# Redesigning a minibinder against LptC

The target was the LPS export ABC transporter periplasmic protein LptC from Myxococcota.

Target sequence: MGLGFELSEAFSGSYYLLDEPLRDHAIRLSLHVSVDGLRRFVIERKAQAEGLVFVEGIAERDPAGVRVNGTVTMKLFDEKRIPYDLSFEGDDGRAWRLRGQRDFFMHDAVDSLTILPASLYDDRGVESGRAILRFDPKTELAATVRSFRPRLKAFRLSGA

Starting binder: MKKFKNKEWKDFSKEDKKELNKYFNKWFEKRAGHAPKKFPPYSEEQLETVYKAIKRYFKEEEKK

Structure prediction before any mutation:
């Protein structure tokens, strides 16, 4: 039992593979971010993330995206960064990881154009690609703000 | 830009590799439009992979 919160975020952009660095591919990411309790969150600074990712050429079996899960760590005032660590399954059944971090800016206009640089890692932990994802607040701001909700009876949600 | 075009990978000094690494990171990050420096430098193995892929591309363009 505890007070927590939840919100949603959406990003879109492109990535390249290190062995084909001149070719851009589409990538999209939508996340539901949640915290079960504020007390633990203040100490650990970690939120759970789950949602959908579309990675052209790697995970494109569903145009709406394939399931992705992981964590978002909010190091706001000590490092001004928001690390993301996410996992998903490619179309060939292999595990992939998307890891990056977002700068937290103090002024409003830059937040609307916040870039999430991220690396794609294959199932051996090898960095295979680099992505730039963007949050577009003109299309997503109201949805993100409206998605923020307190959670009064947060408990561990164990789901597939 | 093309100052490394005629140089073989085996002839790159440590300074050349550092310069190339900065050049590639800046080049790809510049296309993102907003410039926070969030990617680590390429490892030497990764740098070789990226360099050879780009060199192959330019050689094929010259044949056209």
């Amino acid at each position: 039992m505890g007070l927590g919160f939840e919100l949603s975020e959406a990003f879109s952009g492109s990535y390249y593979l290190l062995d084909e660095p001149l070719r851009d591919h589409a990538i999209r990411l939508s996340l539901h971010v949640s915290v079960d309790g504020l007390r633990r969150f203040v100490i650990e600074r970690k939120a759970q993330a789950e949602g959908l990712v579309f990675v052209e050429g790697i995970a494109e079996r569903d145009p709406a995206g394939v399931r992705v899960n992981g964590t978002v760590t909010m190091k706001l005032f000590d490092e001004k960064r928001i690390p993301y660590d996410l996992s998903f399954e490619g179309d060939d059944g292999r595990a992939w990881r998307l890891r990056g971090q977002r700068d937290f800016f103090m002024h409003d206009a830059v937040d609307s154009l916040t870039i999430l640089p991220a690396s794609l890692y294959d199932d051996r932990g090898v960095e295979s690609g680099r992505a730039i994802l963007r949050f577009d607040p003109k299309t997503e701001l109201a949805a993100t703000v409206r998605s923020f909700r307190p959670r009064l009876k947060a408990f561990r949600l164990s789901g597939a | 830009m093309k100052k490394f075009k005629n140089k073989e990978w085996k002839d790159f000094s440590k300074e050349d590799k550092k310069e190339l690494n900065k050049y590639f990171n800046k080049w790809f990050e510049k296309r993102a439009g907003h410039a926070p420096k969030k990617f680590p430098p390429y490892s030497e193995e990764q740098l070789e992979t990226v360099y050879k892929a780009i060199k192959r591309y330019f050689k094929e363009e010259e044949k056209k």

Every structure and binding effect described here was predicted by computer rather than measured.

## The two helices and their connecting loop

With p.Ala32Met + p.Val50Ser + p.Arg56Leu, the first design was predicted to bind far worse than the starting binder, which remained the template. It had no reliable pose on the target. In the template, Ala32 of helix 1 lay against target Ile132 and made a backbone hydrogen bond to Arg134. In helix 2, Val50 covered target Leu18 and Pro21, while Arg56 only grazed Asp19. Methionine may have crowded its site, or serine may have left a nonpolar patch poorly covered.

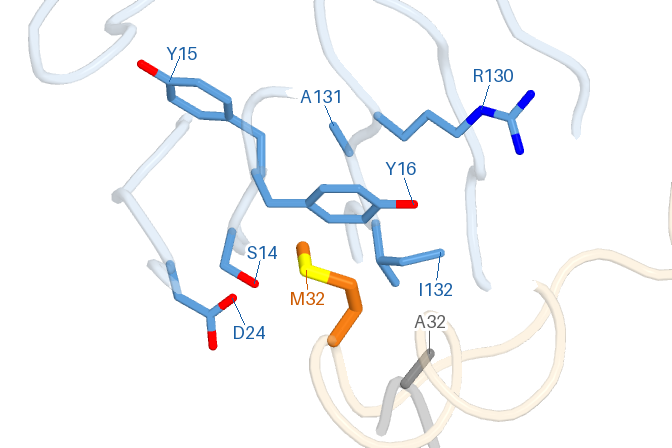
The p.Ala32Met swap overlaid on the template's pose near target Tyr16, Arg130 and Ile132, with the old side chain gray, the new one orange and target residues blue. Throughout, dashed lines are the polar contacts of just the one model drawn; the text goes by what most predictions agree on, which may be fewer bonds.

The combination p.Pro36Lys + p.Pro41Lys + p.Gln46Val greatly hindered predicted binding, and no dependable complex emerged. Of the binder's two loop prolines, Pro36 had made no lasting target contact and Pro41 had just brushed Arg130. Gln46, in helix 2, had leaned on target Leu18 and hydrogen-bonded to Glu127. Valine cannot make that side-chain bond, and removing prolines may also have loosened the loop.

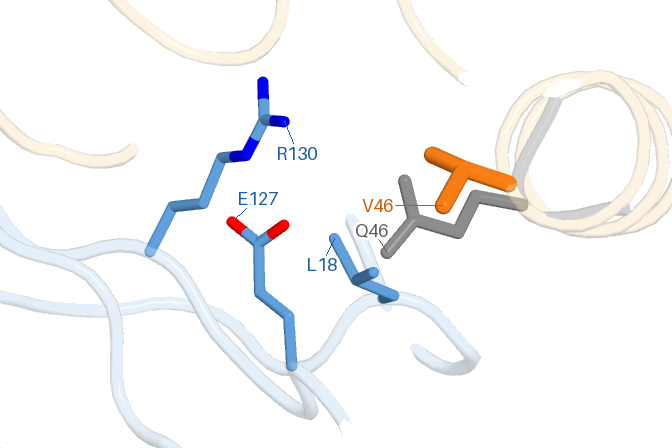
The p.Gln46Val swap overlaid on the template's pose beside target Leu18, Glu127 and Arg130.

Incorporating p.His34Leu + p.Ala35Pro + p.Tyr42Phe boosted predicted affinity, and this design became the template. All three swaps lay in the loop. His34 had rested on target Ile115, whereas leucine reached Ile132 as well, a natural match of nonpolar side chains. Pro35 lightly touched Ile115, where alanine had held no steady contact. Phe42 stayed against target Arg130 but gave up tyrosine's hydrogen bond to Tyr16 and its contact with Leu18, which binder Thr49 now met. The gain could not be assigned to any one swap.

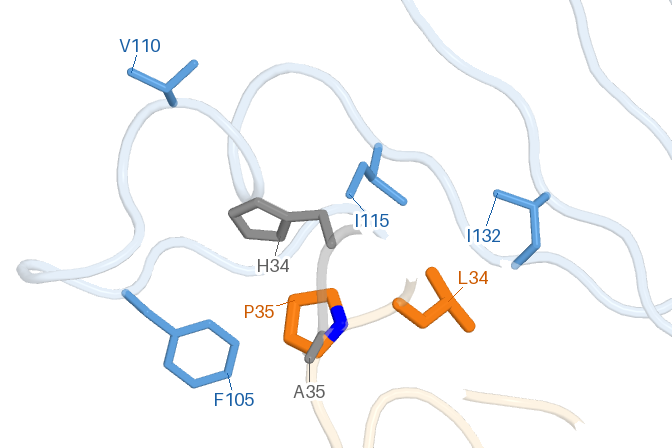
The p.His34Leu and p.Ala35Pro swaps beside target Phe105, Val110, Ile115 and Ile132.

## Around the target's Arg130 and Glu127

The swaps p.Arg31Ile + p.Phe39Tyr + p.Val50Ala rendered the modelled binder far less sticky, leaving its placement uncertain. Arg31, in helix 1, had formed a salt bridge with target Asp24 and a hydrogen bond to the backbone of Pro21, both impossible for an isoleucine side chain. The loop's Phe39 had nestled among target Pro117, Ala118, Arg130 and Ile132, where an added hydroxyl might fit poorly. Alanine at binder position 50 also offered less surface to target Leu18 and Pro21.

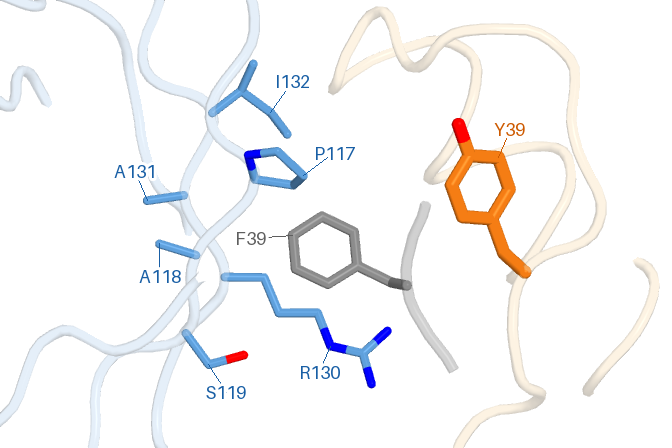
The p.Phe39Tyr swap overlaid on the template's pose among target Pro117, Ala118, Arg130 and Ile132.

For p.Ala32Tyr + p.Phe39Asp + p.Gln46Trp, the predicted change in binding was a large decrease, with no trustworthy pose. Aspartate put a short, charged group where Phe39's ring had fitted. Bulky rings replaced Ala32, whose backbone bonded to target Arg134, and Gln46, which bonded to Glu127. Either lost packing or crowding could have been responsible.

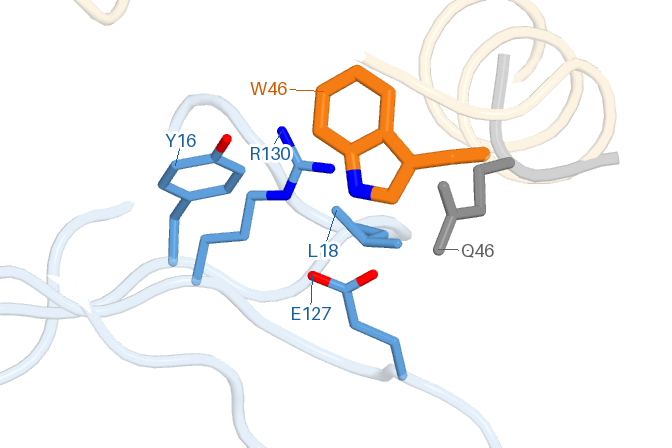
The p.Gln46Trp swap overlaid on the template's pose near target Tyr16, Leu18, Glu127 and Arg130.

The modelled complex suggested that p.Gln46Met alone greatly loosened binding relative to the template. Methionine still lay against target Leu18 and Glu127, but glutamine's hydrogen bond to Glu127 was gone and the binder shifted. A new hydrogen bond from binder Asn25 to target Arg130 did not compensate. Because methionine is close to glutamine in size, the result suggested that position 46 needed a polar tip as well as length.

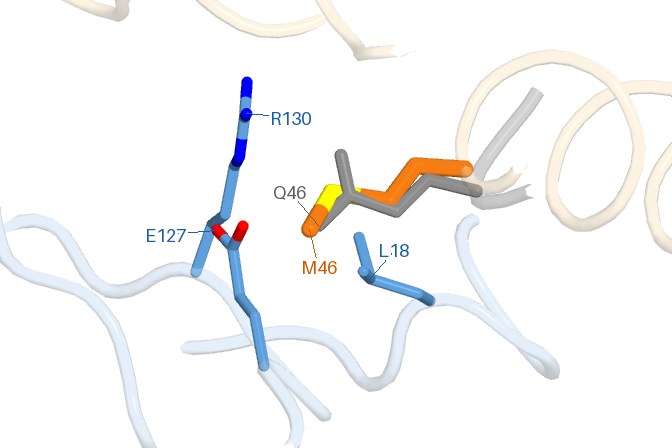
The p.Gln46Met swap beside target Leu18, Glu127 and Arg130.

With p.Phe42Ala in place, the binder was expected to bind far worse, and it could not be placed with confidence. Phe42's ring had lain against target Arg130, whose long side chain and flat end offer a good surface for an aromatic group. This lone swap suggested that a methyl group was too small to replace that packing, or to support the binder's own loop.

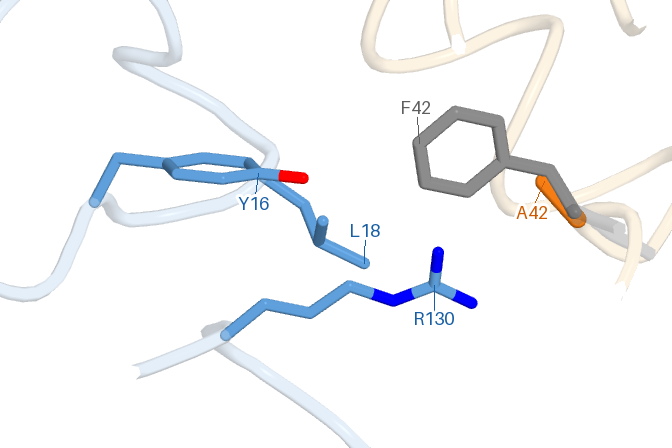
The p.Phe42Ala swap overlaid on the template's pose near target Tyr16, Leu18 and Arg130.

## Helix 1 and the loop that follows it

For this binder, p.Phe28Trp + p.Arg31Gln + p.Ala32Arg was predicted to hinder binding severely, and no clear pose was found. In helix 1, Phe28 had fitted against target Tyr16 and Pro21, where tryptophan may have been too large. Glutamine could not keep Arg31's salt bridge to target Asp24. Arginine at binder position 32 also risked repulsion from target Arg134, to which Ala32's backbone had bonded.

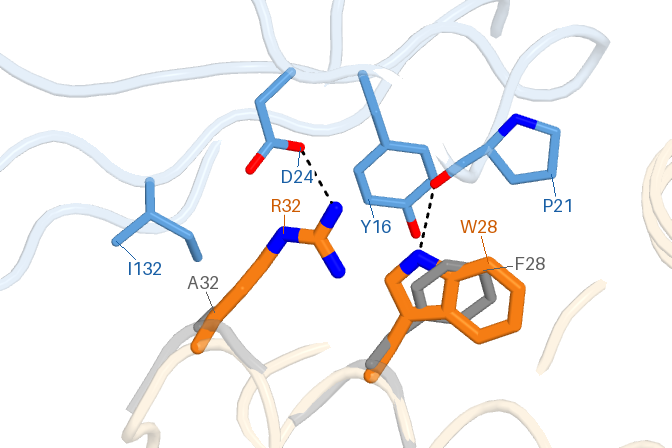
The p.Phe28Trp and p.Ala32Arg swaps near target Tyr16, Pro21, Asp24 and Ile132.

Introducing p.Phe39Leu reduced predicted affinity. Leucine kept the contact with target Ile132 but lost those with Pro117, Ala118 and Arg130. Binder Lys38 also came away from Pro117, although Gln46 gained a hydrogen bond to Arg130. Nonpolar character alone was apparently insufficient, and the broad, flat ring of phenylalanine seemed to be what spanned this site.

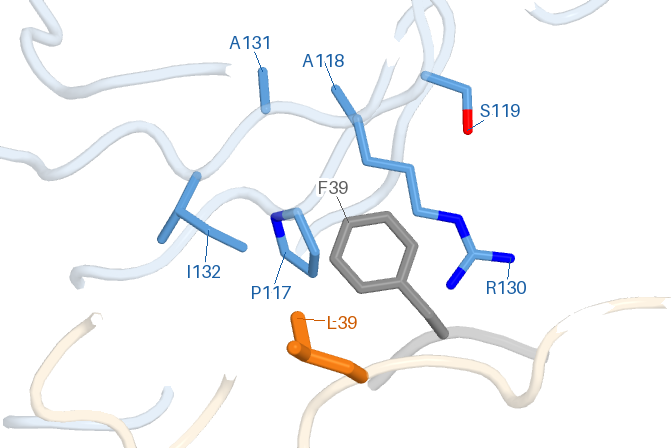
The p.Phe39Leu swap among target Pro117, Ala118, Arg130 and Ile132.

The swaps p.Phe28Ile + p.Arg31Met + p.Pro41Tyr made the binder much less sticky in the prediction, with no settled position on the target. Isoleucine removed the ring that had met target Tyr16 and Pro21. Methionine kept much of Arg31's length but none of its charge for target Asp24. Pro41 had only skimmed target Arg130, so its replacement may have mattered more for loop shape.

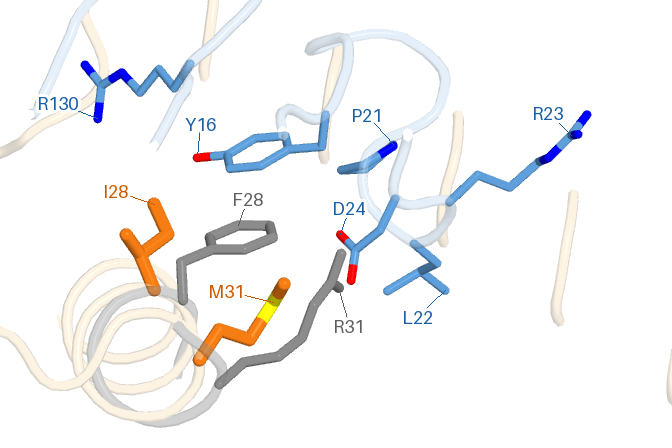
The p.Arg31Met and p.Phe28Ile swaps overlaid on the template's pose near target Tyr16, Pro21, Leu22 and Asp24.

The computed effect of p.Phe28Leu + p.Arg31Asn + p.Pro40Val was a steep decrease in binding, again without a credible pose. Leucine offered target Tyr16 and Pro21 no ring, and asparagine was short and uncharged for Asp24. Binder Pro40 had bonded through its backbone to target Arg130, a geometry that proline's rigidity may have held. Since Phe28 always changed alongside Arg31, their contributions remained entangled.

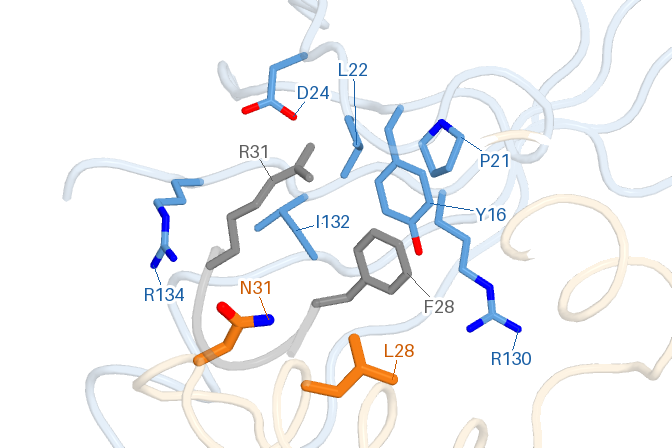
The p.Arg31Asn and p.Phe28Leu swaps overlaid on the template's pose near target Tyr16, Pro21, Asp24 and Arg134.

## The target's Leu18 to Leu22 stretch and its neighbours

The model indicated that p.Gln46Arg tightened binding, and this design became the template. Like glutamine, arginine lay against target Leu18, but it also packed against Val126 and Glu127 and hydrogen-bonded to the backbone of Glu127. Elsewhere, binder Asn25 bonded to target Arg130, Arg31 bonded to the backbone of Leu22, and Phe42 reached Leu18, while Ile54 left Leu22. Set beside methionine, arginine suggested the value of a long side chain ending in a hydrogen-bond donor. Its charge may have suited the acidic neighbour, although no salt bridge appeared there.

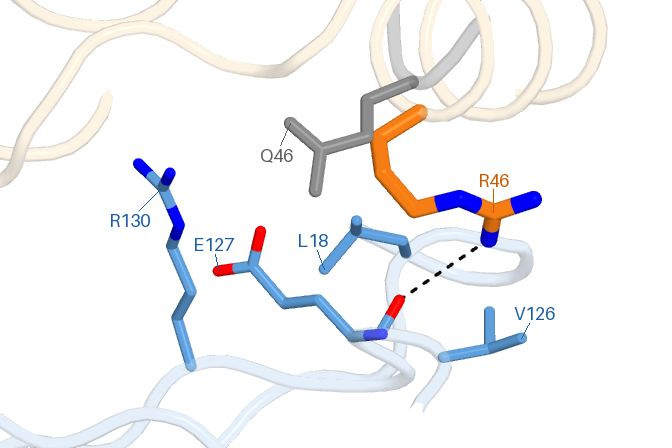
The p.Gln46Arg swap beside target Leu18, Val126, Glu127 and Arg130.

With p.Gly33Arg + p.Pro35Leu + p.Phe42Val, the predicted binding was far worse and the pose unresolved. In the template's loop, Gly33 had sat at the edge of target Arg134, Pro35 against Asp111, and Phe42 against Leu18 and Arg130. Valine's lack of a ring echoed the earlier alanine swap. However, placing arginine near arginine, or losing the distinctive backbone shapes of glycine and proline, could also have contributed.

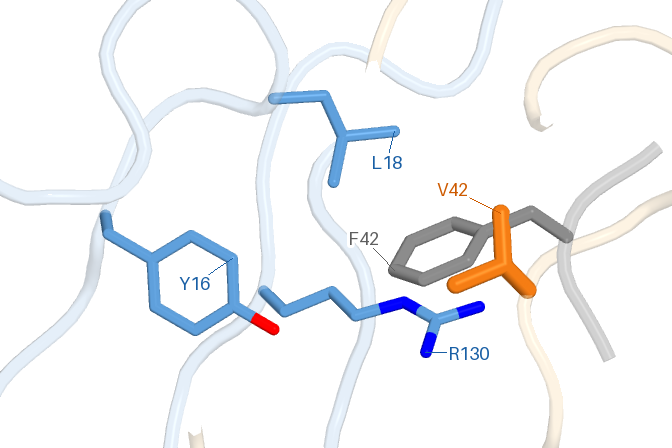
The p.Phe42Val swap near target Tyr16, Leu18 and Arg130.

The combination p.Trp27Phe + p.Leu34Ile + p.Ala53Gly helped predicted binding and was carried into the template. Phe27, in helix 1, kept tryptophan's contact with target Leu22, and Ile34 kept leucine's contacts with Ile115 and Ile132. In helix 2, Gly53 only grazed target Asp19 and Pro21, which alanine had pressed against, while binder Phe58 newly met Leu22. Smaller side chains may have let the helices settle differently, but the contacts did not clearly explain the gain.

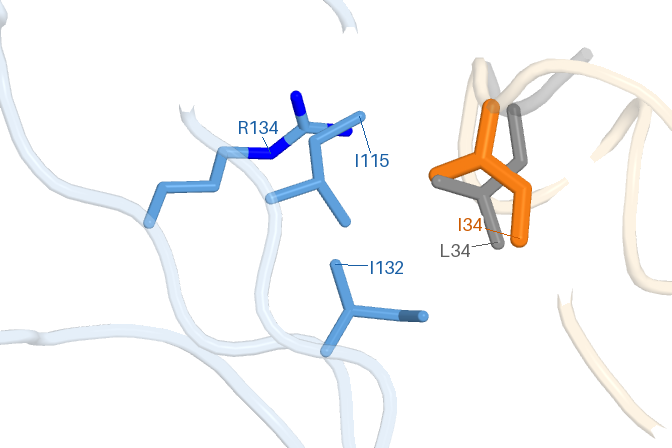
The p.Leu34Ile swap beside target Ile115, Ile132 and Arg134.

Incorporating p.Phe58Met left predicted affinity about the same, so the template kept phenylalanine. Methionine made only glancing contact with target Leu22, where the ring had packed, and binder Asn25 lost its hydrogen bond to Arg130. Neither contact seemed essential.

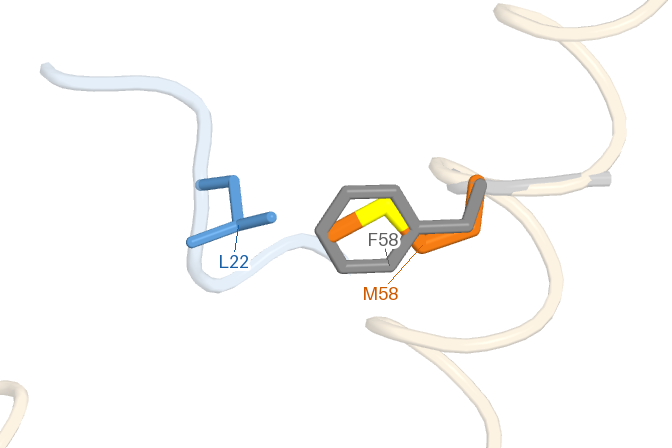
The p.Phe58Met swap beside target Leu22.

The swaps p.Phe39Arg + p.Arg46Gly + p.Arg56Val left the modelled binder far less sticky, with no convincing pose. Arginine replaced Phe39's ring with a positive charge beside target Arg130. Glycine removed Arg46's side-chain contacts with target Leu18, Val126 and Glu127, and valine could not reproduce Arg56's hydrogen bond to the backbone of Asp19. The first two positions had already proved sensitive to single swaps.

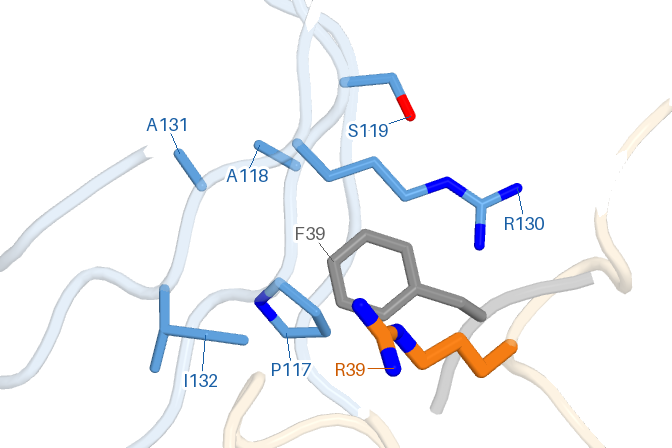
The p.Phe39Arg swap overlaid on the template's pose among target Pro117, Ala118, Arg130 and Ile132.

## The whole interface

The best design carried p.Trp27Phe + p.His34Ile + p.Ala35Pro + p.Tyr42Phe + p.Gln46Arg + p.Ala53Gly. It was predicted to bind far better than the starting binder, with a confidently modelled interface.

Final binder: MKKFKNKEWKDFSKEDKKELNKYFNKFFEKRAGIPPKKFPPFSEERLETVYKGIKRYFKEEEKK

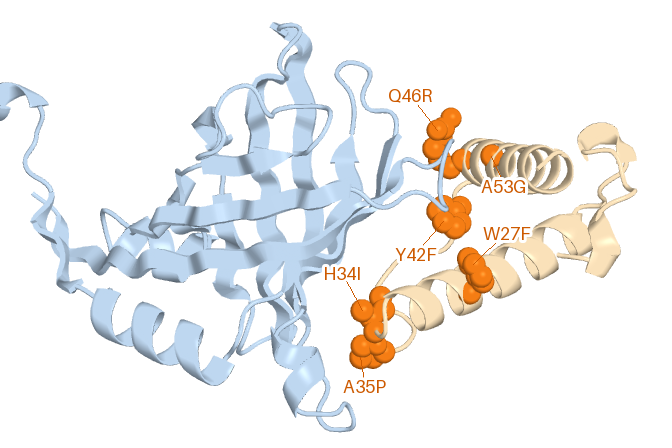
The final complex, with the target pale blue, the binder pale orange and side chains that differ from the start shown as orange spheres.

Single swaps gave the firmest guidance. The predictions favored phenylalanine at binder position 39, spanning target Pro117, Ala118, Arg130 and Ile132, and an aromatic ring at 42, against Leu18 and Arg130. At 46 they favored a long hydrogen-bond donor reaching target Glu127, with arginine ahead of glutamine. Leucine at 39, alanine at 42 and methionine at 46 were each enough to weaken predicted binding.

Combined swaps gave more tentative support to a nonpolar side chain at binder position 34 for target Ile115 and Ile132, Phe28 for Tyr16 and Pro21, Arg31 for Asp24, and Val50 for Leu18 and Pro21. They also favored keeping position 32 small and leaving the loop's glycine and prolines intact. Binder position 58 tolerated methionine beside target Leu22. Overall, the predictions favored closely fitted rings and nonpolar side chains supported by well-placed arginines, and disfavored shrinking those rings, putting charge at position 39 or removing the polar groups that reached target Asp24 and Glu127.